A phenylalanine on a helix of 7,8-dihydroneopterin aldolase from Apibacter marked the centre of the site, its ring offering a greasy surface amid polar and charged neighbours. The binder was a nanobody.

Target sequence: MEKIKLKNIRIYANHGCMAEEAKIGSFYLINLTVWMDLKMAGLSDNLTDTVNYGDLTNIIKAQMHKRSNLLENIAHRILFEINLQFPTINKAKISVEKINPPVNADLDTVKVTFKKKFN

Starting nanobody: QVQLQESGGGLVQAGGSLRLSCAASGSIFNIYAMGWYRQAPGKQRELVAAILISGDELYANSVKGRFTISRDNAANTVYLQMNSLKPEDTAVYYCNVDALRATGEFYNYWGQGTQVTVSS

This is the structural model for those sequences.
Amino acid sequence: MEKIKLKNIRIYANHGCMAEEAKIGSFYLINLTVWMDLKMAGLSDNLTDTVNYGDLTNIIKAQMHKRSNLLENIAHRILFEINLQFPTINKAKISVEKINPPVNADLDTVKVTFKKKFN
Amino acid sequence: QVQLQESGGGLVQAGGSLRLSCAASGSIFNIYAMGWYRQAPGKQRELVAAILISGDELYANSVKGRFTISRDNAANTVYLQMNSLKPEDTAVYYCNVDALRATGEFYNYWGQGTQVTVSS
Repeated sequence: MEKIKLKNIRIYANHGCMAEEAKIGSFYLINLTVWMDLKMAGLSDNLTDTVNYGDLTNIIKAQMHKRSNLLENIAHRILFEINLQFPTINKAKISVEKINPPVNADLDTVKVTFKKKFN
Repeated sequence: QVQLQESGGGLVQAGGSLRLSCAASGSIFNIYAMGWYRQAPGKQRELVAAILISGDELYANSVKGRFTISRDNAANTVYLQMNSLKPEDTAVYYCNVDALRATGEFYNYWGQGTQVTVSS
């Protein structure tokens, strides 16, 4: 089954449960893969036979601007919203990566990854 | 094992209302998301509404303002209140649940479906 991959979408947002995180945001990297039948689009050259990756980017941006306490919540909201708007997508995989998180540890990022079958 | 039992489907006239329920039973530690999908003949199954453990509710544009999803966490039950029903709402409605089993495994569960038929 064919796929569309959106790599390293960079977004600034204010997620997390700490008060400091509401004031001082972080950069996030979003990676999205969607699986769907793309044979018709490849033959027809018609946008209605595929998913516009600009529309996928807009969903990600909109959900990333809704504050969540957990990266897991953000990831699931994006997956459900994609499922709502694009019934022809069979499966999606998302990762949400928070750069330089405010944890008491010396690490670069925290990333969560989820896959969801829509059918 | 986890089992889903849908109920509340049936035949209703356009403009009418139905309330679907789905009870999850079995070896469940927690339910993280519950939702309703529907499939009309010859069409793909589509997500209608979902409710996350966070309280976030999501609705397809075609049902916003007419359908309301809710959950009873103590009963492990999700509801779909369907008002102002239209013939295009005719479909088999499926409950879908993302759960953590008592054995520590996450799993996605499907119900067997309940028929909703809206006559004009």

That phenylalanine was the target's Phe80. Numbering ran sequentially along each chain, without an antibody scheme, and every substitution was in the nanobody. All structures and binding outcomes here were computed, not measured.

## Trial 1: positions 54 and 59

The first trial combined p.Ser54Ala and p.Tyr59Leu in CDR2. Ser54 had hydrogen-bonded to the target's Asn73, while Tyr59 only grazed its Leu84. Predicted affinity stayed about level, and the starting design was retained. Both new side chains merely brushed those partners, and the binder's Trp110 gained contact with the target's Asn119. The serine's hydrogen bond seemed dispensable.

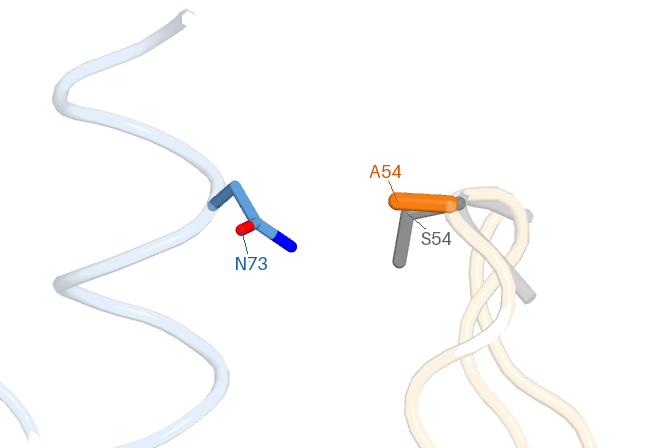
The p.Ser54Ala substitution beside the target's Asn73, with the old side chain gray, the new one orange and target residues blue. Throughout, dashed lines are the polar contacts of just the one model drawn; some don't hold up in repeat predictions, and the text doesn't count them.

## Trial 2: positions 50 and 56

Next came p.Ala50Asp and p.Asp56Glu, also in CDR2. Ala50 had rested on the target's Phe80; Asp56 had hydrogen-bonded to its Asn73 and formed a salt bridge with its Arg77. Computed binding went down, and the pair was dropped. No reliable pose emerged. A charge against the aromatic ring or an overlong acid at 56 could have been responsible.

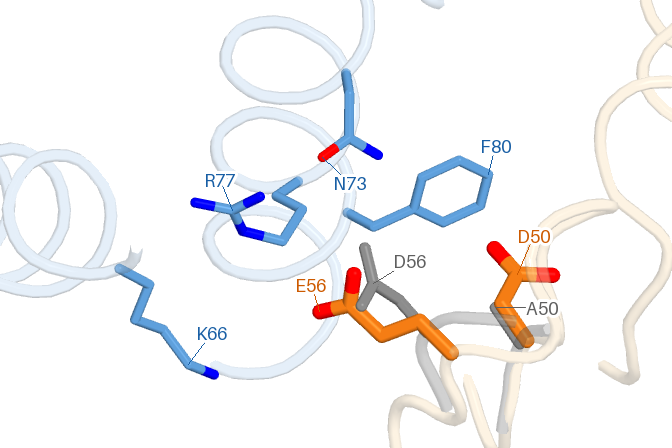
The p.Ala50Asp and p.Asp56Glu variant laid onto the earlier pose, with the target's Lys66, Asn73, Arg77 and Phe80.

## Trial 3: position 56

Alone, p.Asp56Gln replaced the same partner of the target's Asn73 and Arg77. The variant was predicted to bind worse and was set aside. Its placement was uncertain, but glutamine is longer and uncharged, so a short acid probably suited this polar patch better.

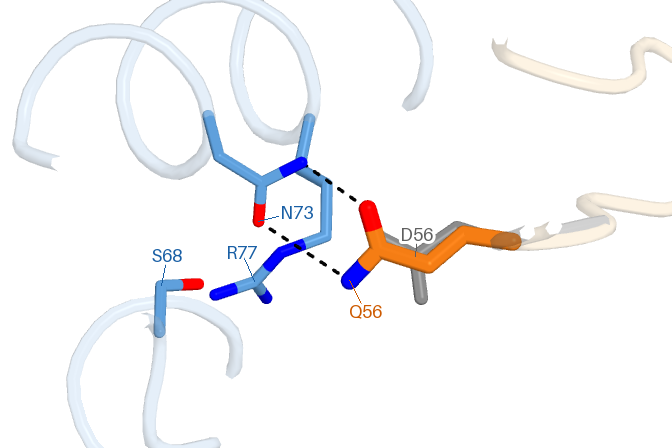
The p.Asp56Gln substitution near the target's Ser68, Asn73 and Arg77.

## Trial 4: positions 58 and 96

This trial joined p.Leu58Phe in CDR2 to p.Asn96Gln in CDR3. Leu58 had lain against the target's Phe80, Glu81 and Leu84, and Asn96 had skimmed its Lys116. With predicted affinity essentially unchanged, neither was adopted. Phe58 traded Glu81 for Arg77, Gln96 remained marginal, and the binder's Leu47 left Phe80. One hydrophobic covering apparently served about as well as another.

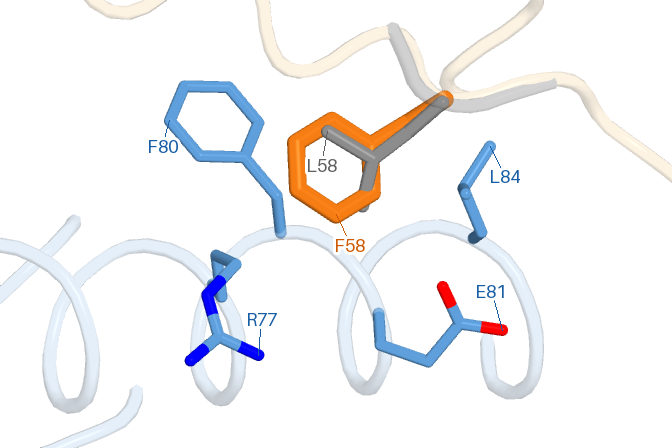
The p.Leu58Phe substitution with the target's Arg77, Phe80, Glu81 and Leu84.

## Trial 5: position 98

In CDR3, p.Asp98Gln replaced an aspartate that had formed a salt bridge with the target's Lys116. Predicted affinity fell, leaving the starting design in place. The complex could not be modelled with confidence. The longer amide may have fitted poorly, though its shape could not be separated from the loss of charge.

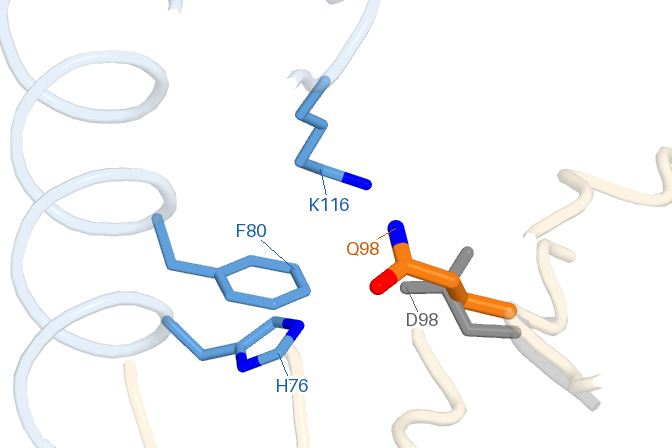
The p.Asp98Gln variant laid onto the earlier pose, with the target's His76, Phe80 and Lys116.

## Trial 6: positions 32 and 99

The substitutions p.Tyr32Val in CDR1 and p.Ala99Lys in CDR3 changed residues without steady target contacts. Computed binding went up, making this the best design so far. Val32 and Leu52 now touched the target's His76, although Lys99 found no partner and Leu47 slipped off the target's Phe80. In CDR3, Leu100 met the target's Phe114, and Gly104 formed a backbone-to-backbone hydrogen bond with its Lys115. The loops may have settled closer, but neither substitution could be credited alone.

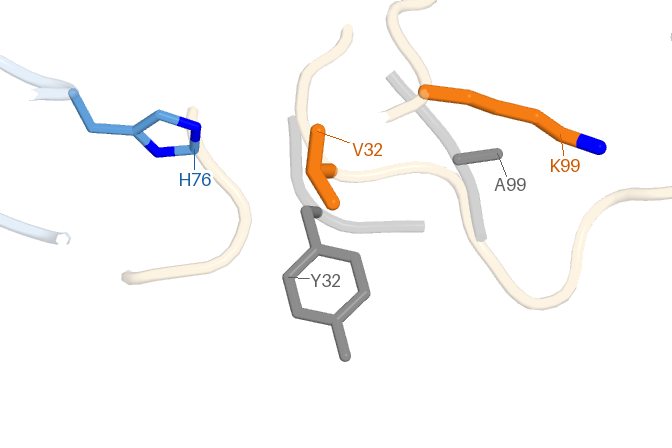
The p.Tyr32Val and p.Ala99Lys substitutions, with the target's His76.

## Trial 7: position 53

In CDR2, p.Ile53Thr altered a residue with no lasting hold on the target. Predicted affinity was higher, and the threonine was carried forward. It made no steady contact either, so contacts did not explain the gain.

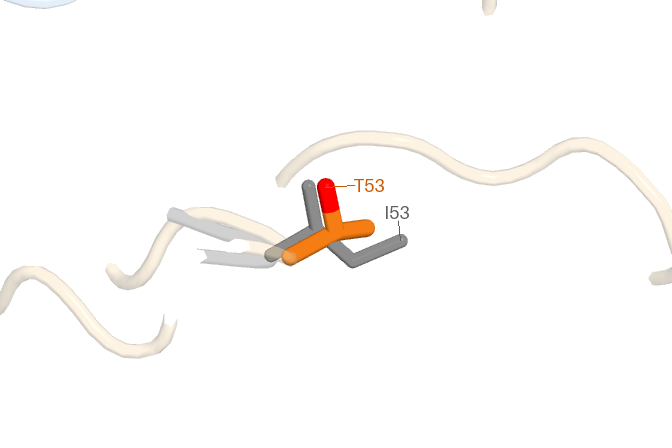
The p.Ile53Thr substitution, with no target residue close enough to draw.

## Trial 8: position 108

Before p.Asn108Asp, this CDR3 asparagine had lightly brushed the target's Lys117. The variant was predicted to bind better and became the best design so far. Asp108 had no persistent partner. Longer-range attraction to the target's Lys115, Lys116 and Lys117 was a possible reason.

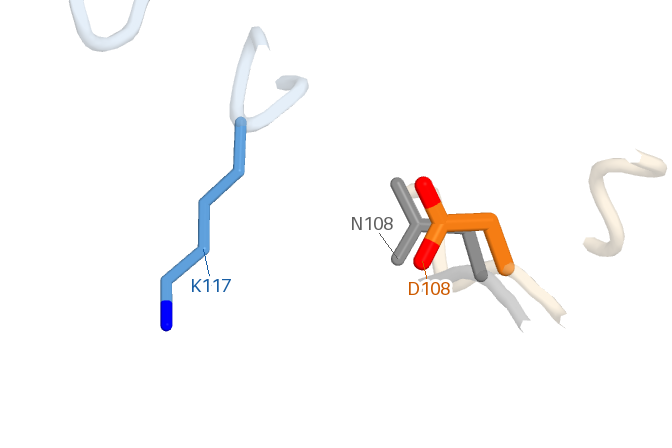
The p.Asn108Asp substitution and the target's Lys117.

## Trial 9: positions 57 and 106

Here p.Glu57Pro in CDR2 accompanied p.Phe106Tyr in CDR3. Glu57 had no steady contact, but Phe106 by now nestled among the target's His76, Leu79, Phe80, Phe114 and Lys116, its backbone hydrogen-bonded to Lys115. Predicted affinity was lower, and both were discarded. Tyr106 kept those contacts, also leaned on Lys115 and hydrogen-bonded to His76. Pro57 stayed clear of the target, while the binder's Asp56 lost its packing against the target's Arg77. Proline may have distorted CDR2, or the hydroxyl may have been costly to bury.

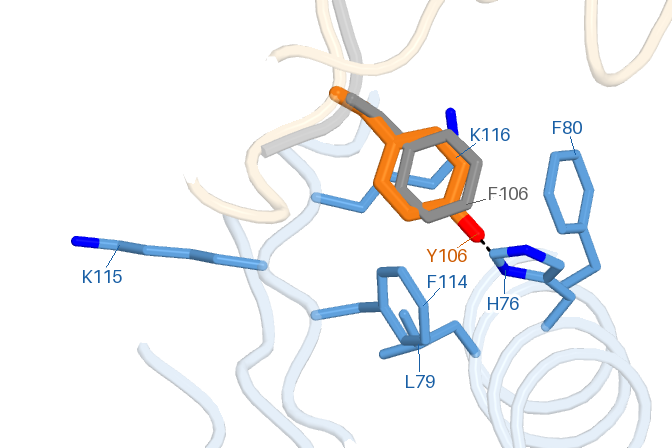
The p.Phe106Tyr substitution among the target's His76, Leu79, Phe80, Phe114, Lys115 and Lys116.

## Trial 10: position 101

With p.Arg101Gly, CDR3 gave up a side chain that had no regular target partner. Computed binding went down sharply, so the arginine stayed. Gly101 made no steady contact, but Phe106 lost the target's Phe114 and its backbone bond to Lys115, and framework Glu46 parted from the target's Pro87. Glycine probably loosened the loop that presented Phe106.

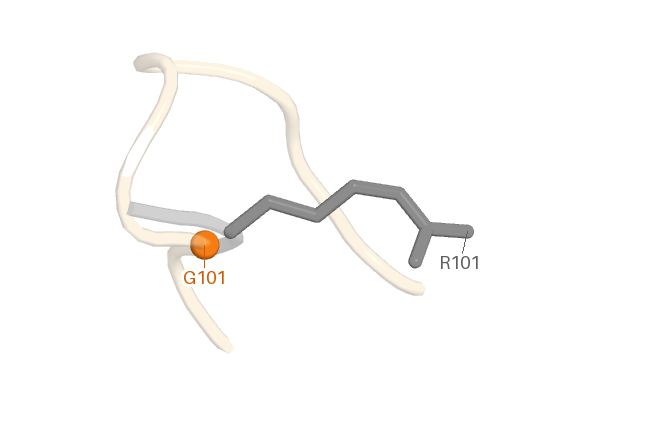
The p.Arg101Gly substitution, with no target residue near enough to show.

## Trial 11: positions 104 and 106

The pair p.Gly104Gln and p.Phe106Trp replaced CDR3 residues whose backbones bonded to the target's Lys115, including the ring lodged between its helix and strand. Predicted affinity fell steeply, and the pair was rejected. Both backbone bonds vanished. Gln104 touched the target's Phe114, while Trp106 retained only His76, Phe80 and Lys116. The binder's Glu46 and Leu58 also lost the target's Pro87 and Leu84, respectively. Added bulk at either position may have pried the loop from the strand.

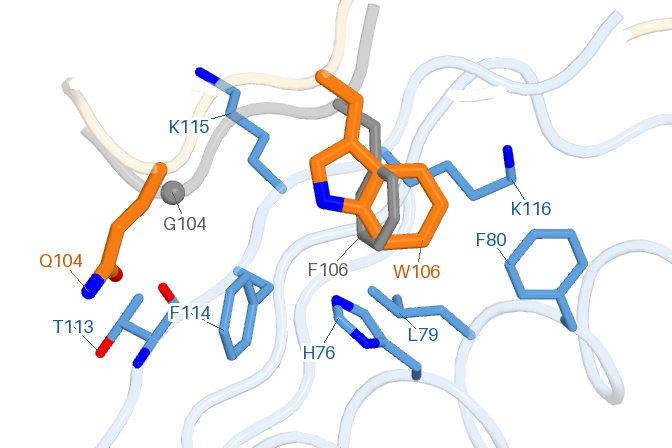
The p.Gly104Gln and p.Phe106Trp substitutions with the target's His76, Leu79, Phe80 and Thr113 through Lys116.

## Trial 12: position 54

The substitution p.Ser54Val revisited the serine hydrogen-bonded to the target's Asn73. This variant was predicted to bind far worse and was not kept. Val54 hardly reached Asn73, and the binder lost Asp56's salt bridge to Lys66, Phe106's contact with Leu79 and Glu46's with Pro87. Since alanine had been tolerated earlier, valine's branched bulk was a likelier cause than the missing hydroxyl.

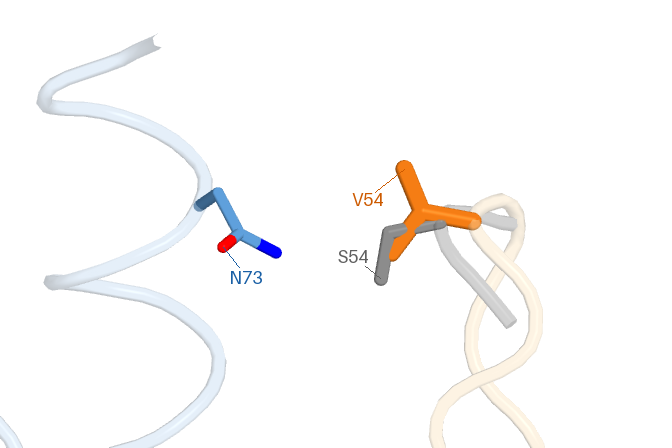
The p.Ser54Val substitution beside the target's Asn73.

## Trial 13: position 52

In CDR2, p.Leu52Ser replaced a leucine spanning the target's His76, Arg77 and Phe80. Predicted affinity was much lower, and leucine remained. Ser52 held none of them, and the binder's Glu46, Leu47 and Leu58 lost the target's Pro87, Asn83 and Leu84, respectively. New polar links, from the binder's Asp98 to His76 and Asp108 to Lys116, apparently could not make up for the lost hydrophobic cover.

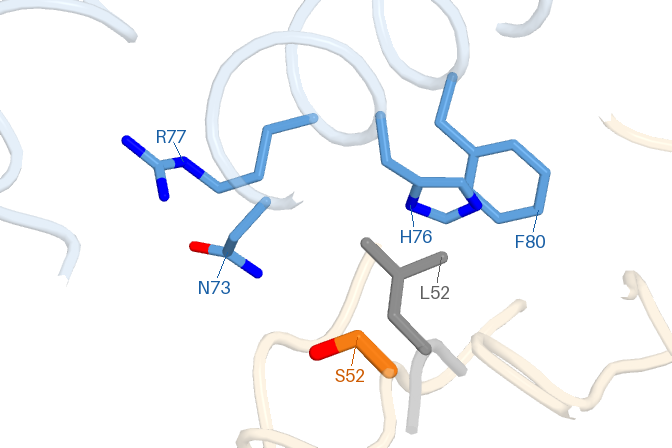
The p.Leu52Ser substitution with the target's Asn73, His76, Arg77 and Phe80.

## Trial 14: positions 50 and 98

Together, p.Ala50Pro and p.Asp98Ala changed the alanine on the target's Phe80 and the aspartate paired with its Lys116. Predicted affinity rose, giving a new best design so far. Pro50 covered both Phe80 and Leu84, while Ala98 had no steady contact. Framework Tyr37 switched its hydrogen bond from the target's Asn83 to Lys116 and touched Asn119, which also bonded to the binder's Leu47 backbone; Glu46 left Pro87. Broader nonpolar packing or the rearranged framework contacts may have helped. The salt bridge was evidently dispensable in this combination.

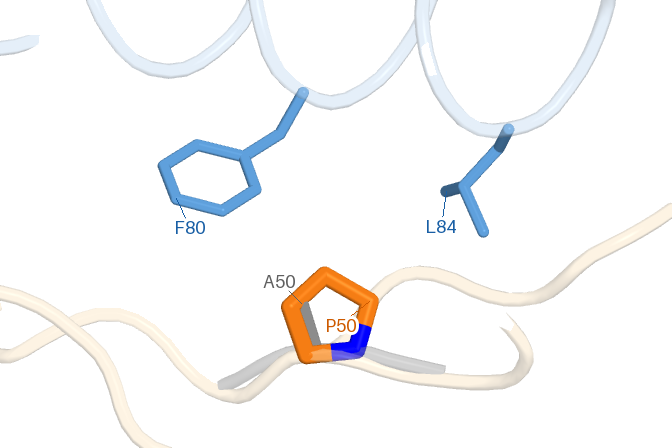
The p.Ala50Pro substitution with the target's Phe80 and Leu84.

## Trial 15: positions 52 and 59

The CDR2 substitutions p.Leu52Phe and p.Tyr59Phe replaced the leucine on the target's His76, Arg77 and Phe80 and the tyrosine grazing its Leu84. Computed binding held about steady, and neither was retained. Both rings kept their predecessors' contacts. Elsewhere the binder gained contacts with Glu81, Pro87 and Asn119, but lost Ser54's bond to Asn73, Asp56's packing on Arg77 and Phe106's on Phe114. Position 52 seemed to accept either large hydrophobic residue.

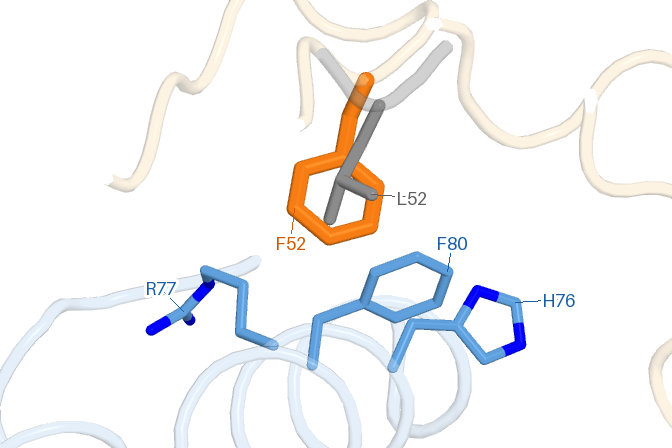
The p.Leu52Phe substitution against the target's His76, Arg77 and Phe80.

## Trial 16: positions 33 and 59

In this trial, p.Ala33Trp in CDR1 came with p.Tyr59Val. Ala33 had sat against the target's Phe80, with Tyr59 at the fringe of its Leu84. Predicted affinity dropped heavily, and the pair was abandoned. No dependable pose was found. Position 59 had tolerated other replacements, so crowding by tryptophan was the likelier, though untested, explanation.

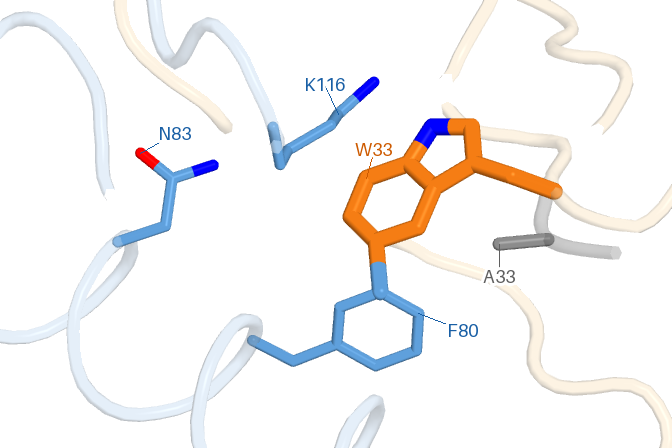
The p.Ala33Trp substitution with the target's Phe80, Asn83 and Lys116.

## The resulting design

The overall best came from trial 14 and carried p.Tyr32Val, p.Ala50Pro, p.Ile53Thr, p.Asp98Ala, p.Ala99Lys and p.Asn108Asp. It was predicted to bind far better than the starting nanobody, with a confidently modelled interface.

Final sequence: QVQLQESGGGLVQAGGSLRLSCAASGSIFNIVAMGWYRQAPGKQRELVAPILTSGDELYANSVKGRFTISRDNAANTVYLQMNSLKPEDTAVYYCNVAKLRATGEFYDYWGQGTQVTVSS

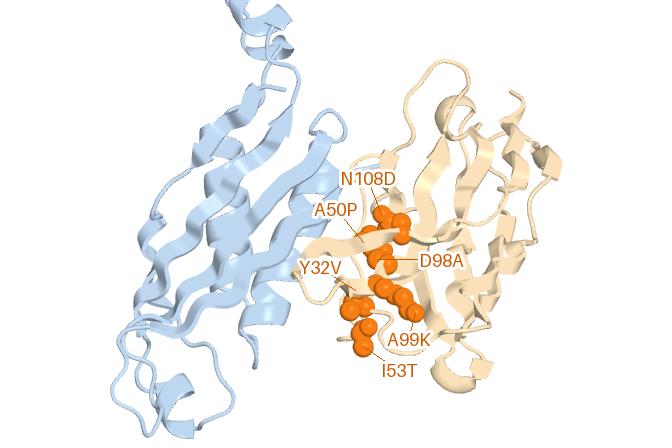
The whole final complex, with the target pale blue, the binder pale orange and side chains differing from the start as orange spheres.

## What the target wanted

The predictions favored a close, nonpolar enclosure of the target's Phe80 and neighbouring Leu84: small Ala33, compact Pro50, and leucine or phenylalanine at binder positions 52 and 58. At the polar edge, by the target's Asn73 and Arg77, they favored a small residue at 54 and aspartate at 56.

In CDR3, the preferred arrangement placed Phe106 between helix and strand, Leu100 on the target's Phe114, and the backbones of Gly104 and Phe106 against its Lys115. Arg101 appeared to support this loop indirectly. Framework Tyr37, Gln44 and Leu47 extended the interface to the target's Lys116, Pro87 and Asn119.

The predictions disfavored serine at 52, valine at 54, glutamine at 56 or 98, and glycine at 101. Paired substitutions also cautioned, less conclusively, against charge at 50, proline at 57 and added bulk at 33, 104 or 106.